Tuning a nanobody against endonuclease III

The target was endonuclease III, a DNA repair enzyme, from a bacterium of the PVC group: MNRIVSVIKKAERELKRTEIKNHTIGAYLSDPYQILIAGILSSRTRDDVTFYASKRLFSVAASPRKLVKLSLKQIYKLIRPVGFYRKKSKNILKVSRALIRDFGSKVPQSQDDLLKLPGVGSKTANLVLSLLYHKPFICVDTHVHRVFNRLGLVSTPKPQETERALRLLVPKKYWSRINPVFVLFGQNICLPLSPYCSRCKLRSLCKRKGVKYAR

The starting binder was a nanobody of 124 residues: QVQLQESGGGLVQTGGSLRLSCKASGRTSNMQSVAWSRQAPGKQREFVASIIWSNDNTYYSGSVKGRFTVSRDNAKETVYLQMNDLKPEDSAVYYCAALVLVKGRGFEFVLEYWGRGTQVTVSS

In silico complex, binder last:
């Protein structure tokens, strides 16, 4: 059995058991339009605020044709307390109208066309394009880096080197799972300080490298 | 949880047509989209086409737009890729992938499931 695959599967099972929610846009949305709109809402706004605002908005208007039927006051109410909600409300209306008029009610497939949309920067455009192109990638932040080093699956000083090592070790079909699973795992179980090793279901697979104190 | 099975690949001459199928089974109630990708030997896997479950919007790579059509049959839980006017550069292993919303006690994840692929070979 591939040890790293076993680790991935066990981490997913532990997250399900603890009912931890992942509020990042890519974790709960898969419709290009909804990702585009949520990306606009997410600017300078906490992930959990964006999550609940997106759920409220999309319960009423999950398509360009439905969103353009909403008044600004209706949109304000649905997306508060998202930061800059008045400007973002105007922008998502303008974006939705542009999609209907210029793109057949579909999200554009090029970065240039996405960047022409109001309130859409390179971050949002790249998120949409990553979804559309199904580009397999491993995003390694400090949480992913910490957890895989502690597990003893890698021995790397920086996240960039961890990403390169994981590309060699992890079968491609699991690459998209690495970030959303192990960011949550690192935020809630394998904490930077005093990780919850006594509760960790990965304990039997973990070398605990660099762990001095644990809970 | 979700299993995908591609079929319909084979050998075809330039200018010919093939229809690929991607049948989904298992816990399919929360499928969000299906995409076709392809990988030729020595090349990176590339996007071909996709269909979004909520509105049936379709998206195509530039290299296949106008020649390929993606569609679905909800009753059969099957997505099709109709490939017309095939060219030797379309030769590849074709994969389908599904995005599925997995719900549990207090959590939601969008997970990606892949089929095993089906070979398409276009002879000159």
């Amino acid at each position: 059995m591939n040890r790293i695959v076993s680790v991935i599967k066990k981490a997913e099972r532990e997250l399900k058991r603890t009912e931890i929610k992942n509020h990042t846009i890519g974790a709960y949305l898969s419709d290009p339009y909804q990702i585009l709109i949520a990306g606009i809402l997410s600017s300078r706004t906490r992930d959990d605020v964006t999550f609940y605002a997106s759920k409220r908005l999309f319960s009423v208007a999950a398509s360009p044709r439905k969103l353009v039927k909403l008044s600004l006051k209706q949109i304000y109410k649905l997306i508060r307390p998202v930061g800059f909600y008045r400007k973002k409300s105007k922008n998502i209306l303008k974006v939705s109208r542009a999609l209907i008029r210029d793109f057949g009610s579909k999200v554009p497939q090029s970065q240039d066309d996405l960047l022409k949309l109001p309130g859409v920067g390179s971050k949002t455009a790249n998120l949409v394009l990553s979804l559309l192109y199904h580009k397999p990638f491993i995003c390694v932040d400090t949480h992913v880096h910490r957890v895989f080093n502690r597990l003893g699956l890698v021995s790397t000083p920086k996240p960039q080197e961890t990403e390169r090592a994981l590309r060699l070790l992890v079968p491609k079909k699991y690459w998209s799972r690495i970030n959303p699973v192990f960011v949550l795992f690192g935020q809630n179980i394998c904490l930077p300080l005093s990780p919850y090793c006594s509760r960790c279901k990965l304990r039997s697979l973990c070398k605990r490298k660099g762990v001095k104190y644990a809970r | 949880q979700v299993q995908l099975q591609e079929s319909g690949g084979g050998l075809v001459q330039t200018g010919g047509s093939l229809r690929l199928s991607c049948k989904a089974s298992g816990r399919t109630s929360n499928m969000q989209s299906v995409a076709w990708s392809r990988q030729a030997p020595g090349k990176q896997r590339e996007f071909v086409a996709s269909i979004i479950w909520s509105n049936d919007n379709t998206y195509y790579s530039g290299s296949v737009k106008g020649r390929f059509t993606v569609s679905r049959d909800n009753a059969k839980e099957t997505v099709y890729l109709q490939m017309n006017d095939l060219k030797p550069e379309d030769s590849a292993v074709y994969y389908c992938a599904a995005l599925v919303l997995v719900k549990g006690r207090g959590f939601e994840f969008v997970l990606e499931y892949w089929g095993r692929g089906t070979q398409v070979t276009v002879s000159s």

Residues are numbered sequentially along each chain, without an antibody numbering scheme. The site combined helices and loops. At the start, the binder's CDR2 lay against the target's Asp31, Pro32, Leu132 and the loop from Lys106 to Gln109. CDR1 touched the target's Ser30 and His134, while CDR3 reached from that same area to its Lys16, Glu19 and Ala27. Every structure and outcome here was computed, and no affinity was measured.

When Leu99→Val was introduced into CDR3 of the starting binder, predicted binding was weakened. The leucine had rested against the target's Ser30 and Leu131. Valine is shorter and branches closer to the backbone, so it may have fitted less well, but the candidate gave no reliable pose in which to check. The starting binder remained the best design so far.

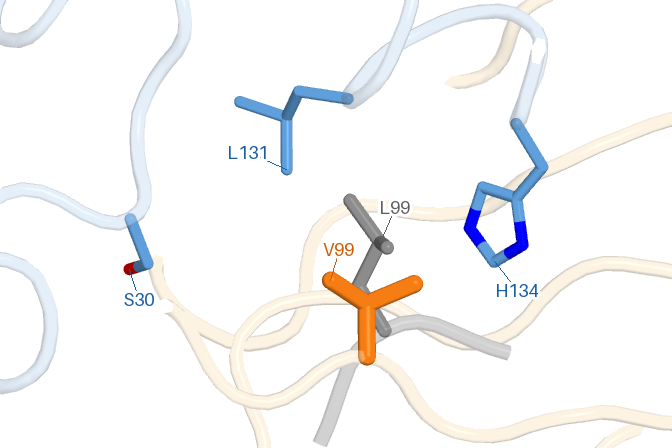
Leu99→Val beside the target's Ser30, Leu131 and His134, with the old side chain gray, the new one orange and target residues blue. These views use one predicted model apiece and draw its polar contacts as dashes; only those that persist from model to model count as bonds in the text.

The Leu111→Glu candidate was predicted to gain affinity. This CDR3 leucine had made no consistent contact, whereas glutamate formed a salt bridge with Arg177 on a target helix. Pairing those opposite charges probably helped, although other contacts also rearranged, with the binder's Phe107 now meeting the target's Glu12 and Val181. The swap was carried forward.

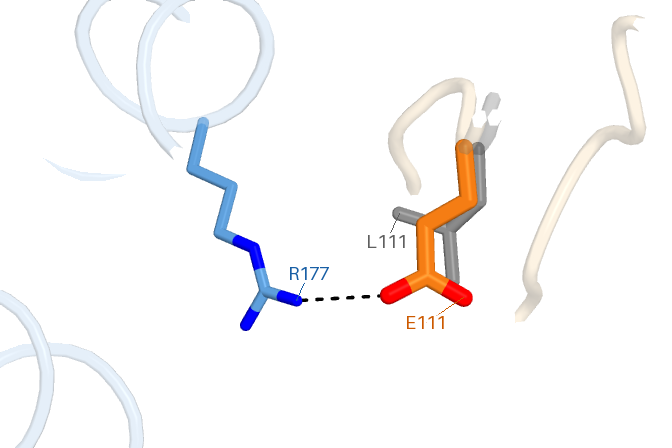
Leu111→Glu with the target's Arg177, the old binder overlaid on the new pose.

Where Ala97→Ser was made in CDR3, computed affinity climbed sharply. Alanine had only grazed the target's His134, and serine hydrogen-bonded to it. A hydroxyl adds little bulk, so it probably gave the histidine ring a polar partner without crowding it. This became the best design so far.

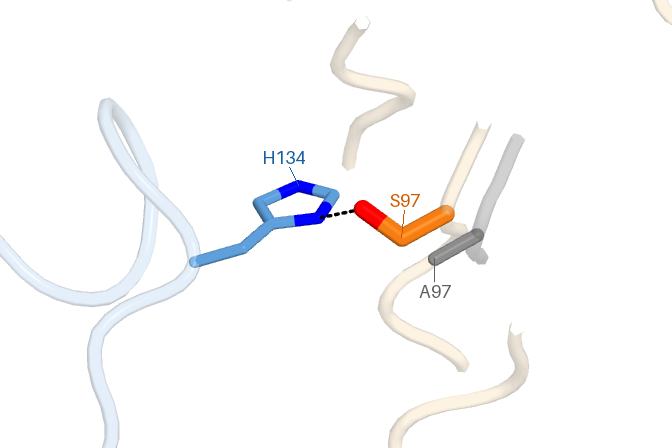
Ala97→Ser beside the target's His134.

Predicted binding after Phe107→His was much weaker. This CDR3 phenylalanine had lain against the target's Val181 and Leu184, along with Glu12, Lys16 and Asn22. Histidine found no lasting contact, and the pose shifted. Its smaller, more polar ring seemed a poor match for the hydrophobic part of that patch, and the swap was dropped.

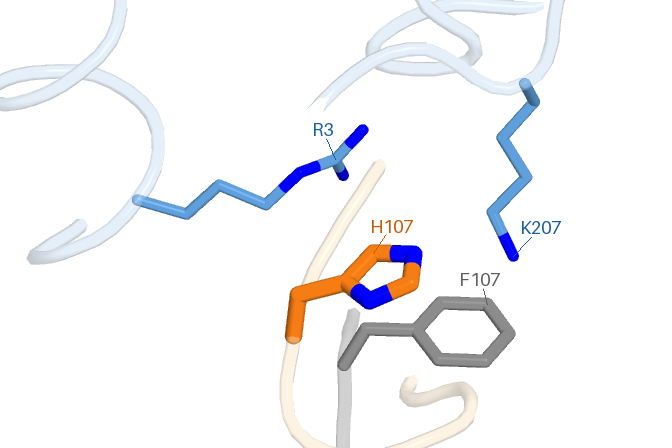
Phe107→His with the target's Arg3 and Lys207, the old binder overlaid on the new pose.

Predicted affinity for the candidate combining Arg105→Gly and Glu112→Arg, both in CDR3, stayed about the same. Glycine gave up a salt bridge with the target's Glu19. Meanwhile Arg112 hydrogen-bonded to the backbone of the target's His134, which glutamate had hardly reached, and lay against its Pro136. The changes may have cancelled, or neither may have mattered much. Neither was kept.

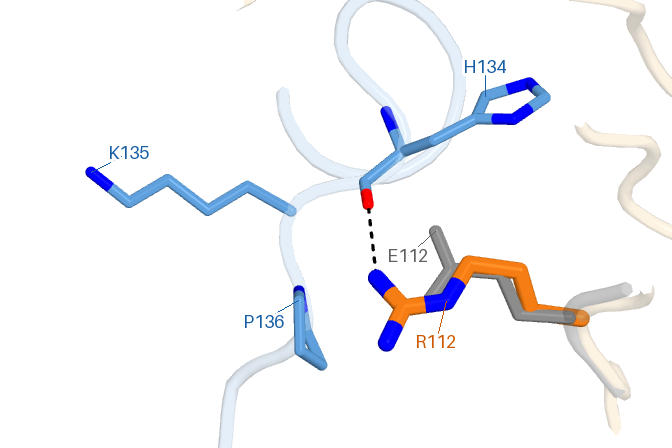
Glu112→Arg near the target's His134, Lys135 and Pro136.

The Leu99→Ser candidate was expected to bind far more weakly than the best design so far. Leucine by now sat against the target's Leu131 and His134, while serine merely brushed its Ser30. Hydrogen bonds from the binder's Ser33, Ser54 and Ser97 also disappeared. Together with the valine result, this suggested that leucine's hydrophobic reach helped seat the surrounding residues, and it stayed.

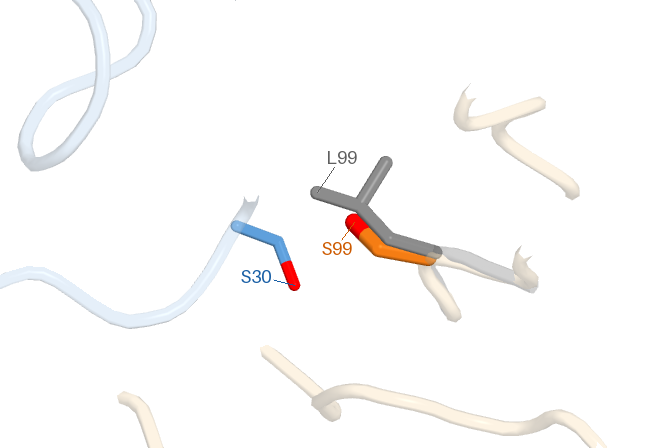
Leu99→Ser with the target's Ser30, the old binder overlaid on the new pose.

When Tyr59→Ile was introduced into CDR2, modelled binding was greatly weakened. Tyrosine had spanned the target's Lys106, Gln109 and Leu132. Isoleucine kept the latter two and reached Tyr133, but lost Lys106, as did the backbone hydrogen bond from the binder's neighbouring Thr58. A broad ring apparently bridged this loop and helix better than a compact branched chain, so tyrosine was retained.

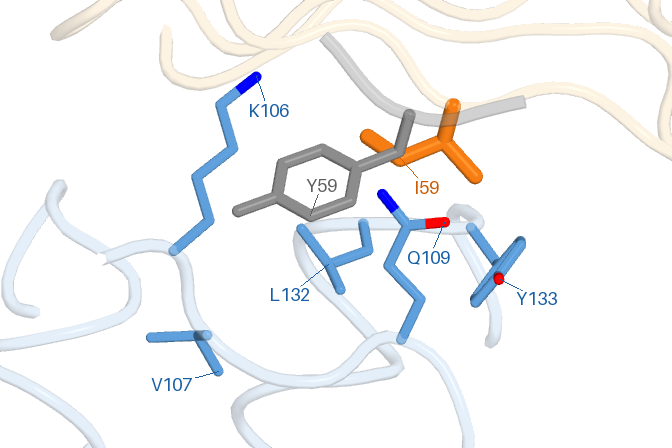
Tyr59→Ile among the target's Lys106, Val107, Gln109, Leu132 and Tyr133.

The Ile52→Glu candidate lost a great deal of predicted affinity. This CDR2 isoleucine had nestled against the target's Pro32, Leu131 and Leu132. Burying a carboxylate among such nonpolar groups would strip away its water without supplying a partner, a plausible explanation although no dependable pose emerged. The swap was discarded.

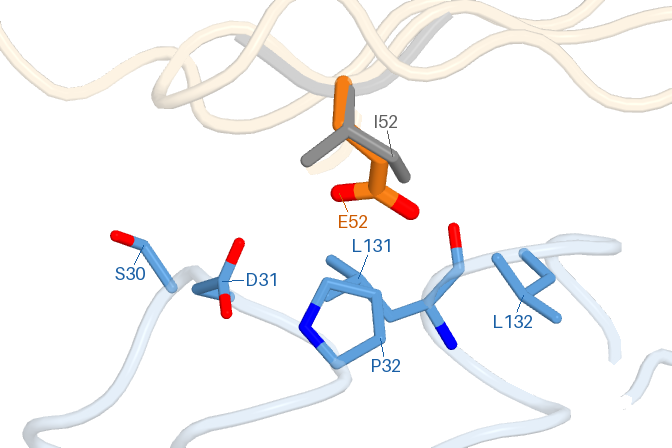
Ile52→Glu by the target's Ser30, Asp31, Pro32, Leu131 and Leu132, the variant overlaid on the earlier pose.

Where Glu108→Tyr was made in CDR3, predicted affinity rose. Glutamate had only skimmed the target's Asn22, Ala27 and Pro180. Tyrosine settled against Ala27, and its backbone hydrogen-bonded to Asn22. Elsewhere, the binder's Tyr59 gained a hydrogen bond to the backbone of the target's Val107. An uncharged residue may have sat more easily against this loop, and the candidate became the best design so far.

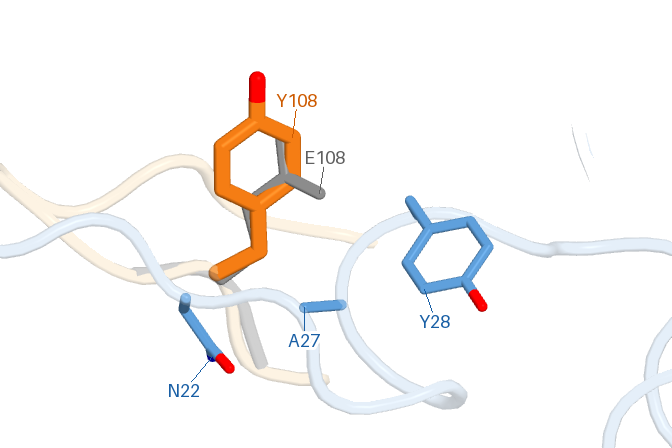
Glu108→Tyr near the target's Asn22, Ala27 and Tyr28.

Computed binding after the paired CDR3 swaps Ser97→Gln and Glu111→Trp was much weaker. Glutamine touched the target's His134 without serine's hydrogen bond, and tryptophan only grazed its Ser176 and Arg177, with no salt bridge. The binder also adopted a different pose. Either loss could have mattered, and both swaps were dropped.

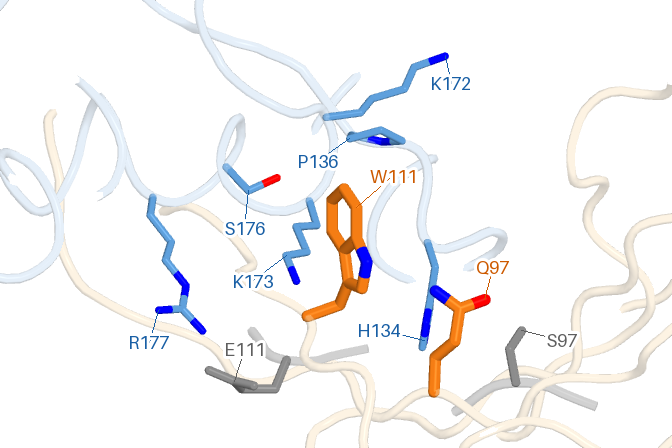
Ser97→Gln and Glu111→Trp with target residues including His134, Ser176 and Arg177.

Predicted affinity for the Glu111→Phe candidate went down. The salt bridge to the target's Arg177 vanished, the ring found no stable partner, and the pose shifted. New backbone hydrogen bonds from the binder's Arg105 and Gly106 evidently did not compensate. Leucine, phenylalanine and tryptophan had all failed to engage the arginine firmly, which argued for a negative charge here. Glutamate stayed.

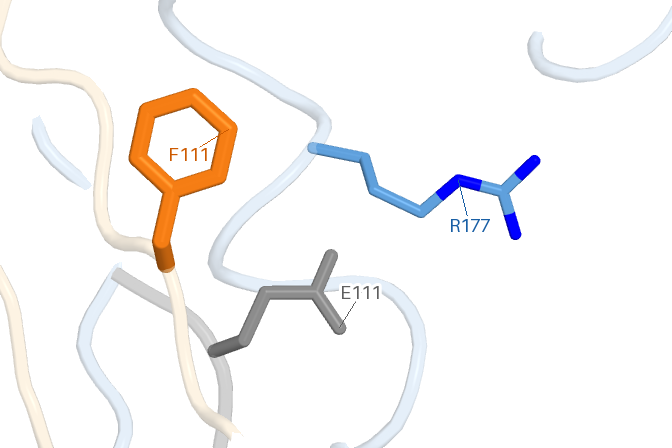
Glu111→Phe with the target's Arg177.

The Tyr59→Arg candidate was expected to bind much less tightly than the best design so far. Tyrosine's packing against the target's Lys106, Gln109 and Leu132 was lost, along with its hydrogen bond to the Val107 backbone. Arginine instead engaged the target's Tyr133 in a shifted pose. Like isoleucine, it apparently could not replace the flat ring, and it was not kept.

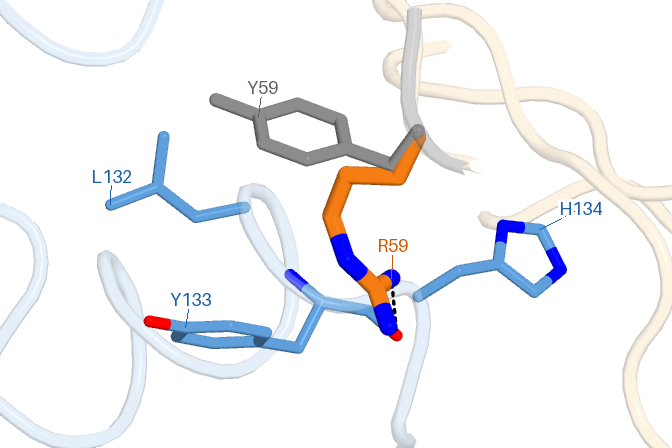
Tyr59→Arg with the target's Leu132, Tyr133 and His134, the old binder overlaid on the new pose.

When Phe107→Glu was introduced, predicted binding was severely weakened. The ring had covered the target's Glu12, Leu15, Lys16, Asn22 and Leu184. In a shifted pose, glutamate formed a salt bridge with the target's Lys123 but also sat near the like charge of its Asp141. That ion pair seemed a poor exchange for hydrophobic packing, and the swap was dropped.

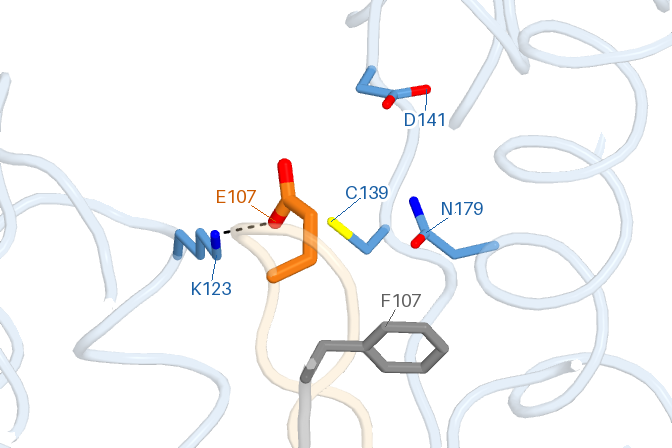
Phe107→Glu with the target's Lys123, Cys139, Asp141 and Asn179, the old binder overlaid on the new pose.

The Tyr108→Ala candidate essentially kept its predicted affinity. Alanine still touched the target's Ala27, although the backbone hydrogen bond to Asn22 was gone. Neither the ring nor that bond therefore seemed essential, and the earlier gain may have come mostly from removing glutamate. With no advantage for alanine, tyrosine stayed.

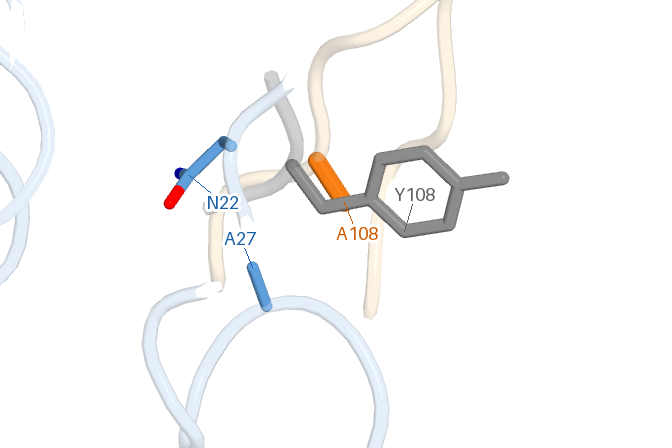
Tyr108→Ala near the target's Asn22 and Ala27.

Where Leu99→Ile and Gly106→Asp were made together in CDR3, modelled affinity slipped. Isoleucine preserved contact with the target's Leu131 and His134. Glycine's backbone hydrogen bond with the target's Asn22 gave way to one between the aspartate's backbone and the target's Asp47, in a different pose. Altered branching or lost glycine flexibility could have been responsible, and neither swap was kept.

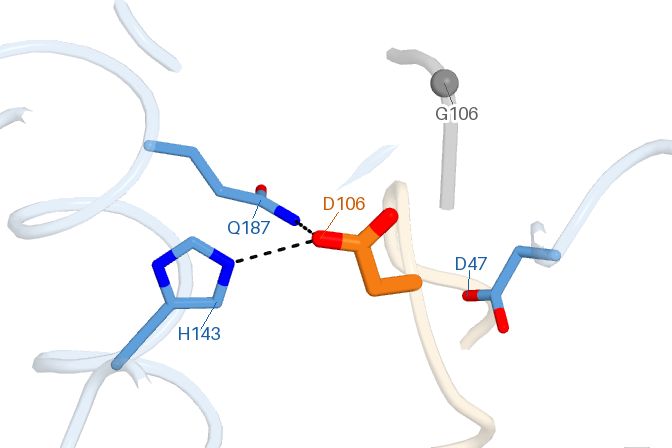
Gly106→Asp with the target's Asp47, His143 and Gln187, the old binder overlaid on the new pose.

Predicted binding after Val34→Asn in CDR1 and Phe107→Tyr in CDR3 was stronger. Residue 34 only brushed the target's His134, before and after. Tyrosine kept the target's Leu15 and Leu184 and traded Glu12, Lys16 and Asn22 for Pro180 and Val181. The binder's Arg105 lost its salt bridge to the target's Glu19, and its residues 106 and 108 lost backbone hydrogen bonds to the target's Asn22. The ring's more hydrophobic seat may have helped, but neither swap was tested alone. Both were carried forward.

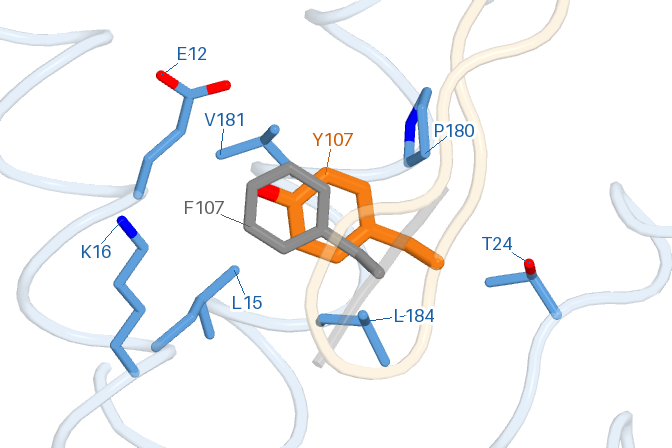
Phe107→Tyr among target residues including Leu15, Pro180, Val181 and Leu184.

Predicted affinity for the candidate with Tyr107→Arg and Phe109→Ile, both in CDR3, fell steeply. Arginine gave up tyrosine's hydrophobic seat and only skimmed the target's Glu19, Asn22 and Leu184. Isoleucine lost phenylalanine's packing against the target's Arg177. The result fitted a preference for a large aromatic residue at 107, though the two effects could not be separated. Both swaps were discarded.

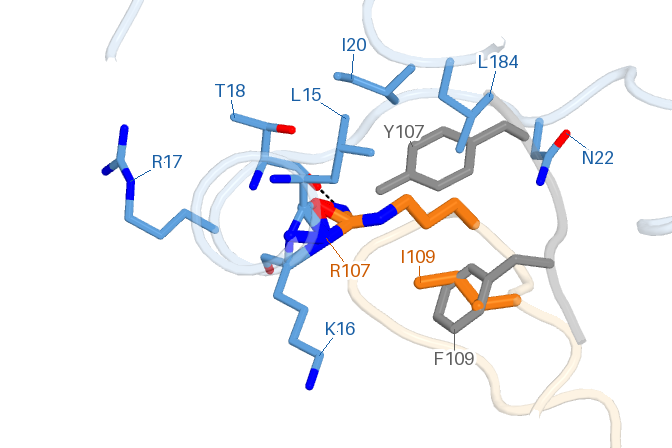
Tyr107→Arg and Phe109→Ile with target residues including Leu15, Asn22 and Leu184, the old binder overlaid on the new pose.

The Ala35→Gln candidate was expected to bind far more weakly than the best design so far. This CDR1 alanine had rested on the target's His134, and glutamine touched Tyr133 as well. However, the binder's Gln32 lost its hold on the target's Leu29 and Leu131, and its Arg105 came near the like charge of the target's Lys16. The longer side chain probably crowded a snug spot, so alanine stayed.

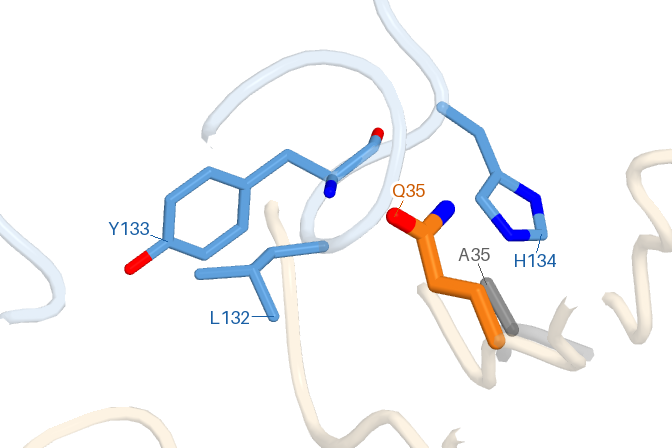
Ala35→Gln beside the target's Leu132, Tyr133 and His134.

The best design overall carried Val34→Asn, Ala97→Ser, Phe107→Tyr, Glu108→Tyr and Leu111→Glu. Its modelled interface was confident, and its predicted binding was far stronger than the starting binder's.

Its sequence was: QVQLQESGGGLVQTGGSLRLSCKASGRTSNMQSNAWSRQAPGKQREFVASIIWSNDNTYYSGSVKGRFTVSRDNAKETVYLQMNDLKPEDSAVYYCSALVLVKGRGYYFVEEYWGRGTQVTVSS

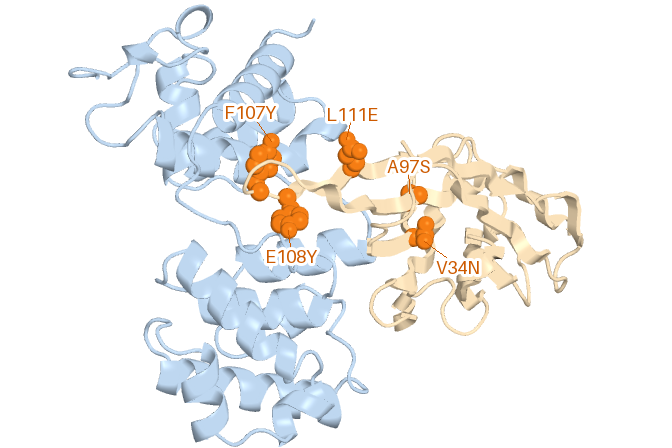
The whole final complex, with the target pale blue, the binder pale orange and side chains that differ from the start as orange spheres.

The predictions favored a close fit around the target's Leu131 to His134. On the binder, that meant hydrophobic Ile52 and Leu99, small Ala35, and Ser97 offering a hydrogen bond to the histidine. They favored aromatic Tyr59 across the target's Lys106, Gln109 and Leu132, and phenylalanine or tyrosine at binder position 107, against the patch around the target's Leu15, Val181 and Leu184. Binder position 111 did best with a negative charge facing the target's Arg177, while 108 accepted either tyrosine or alanine.

The changes the predictions disfavored were charges at binder positions 52, 59 and 107, replacing the ring at 59 or making the one at 107 a histidine, shortening Leu99, adding bulk at 35, and putting a hydrophobic residue at 111.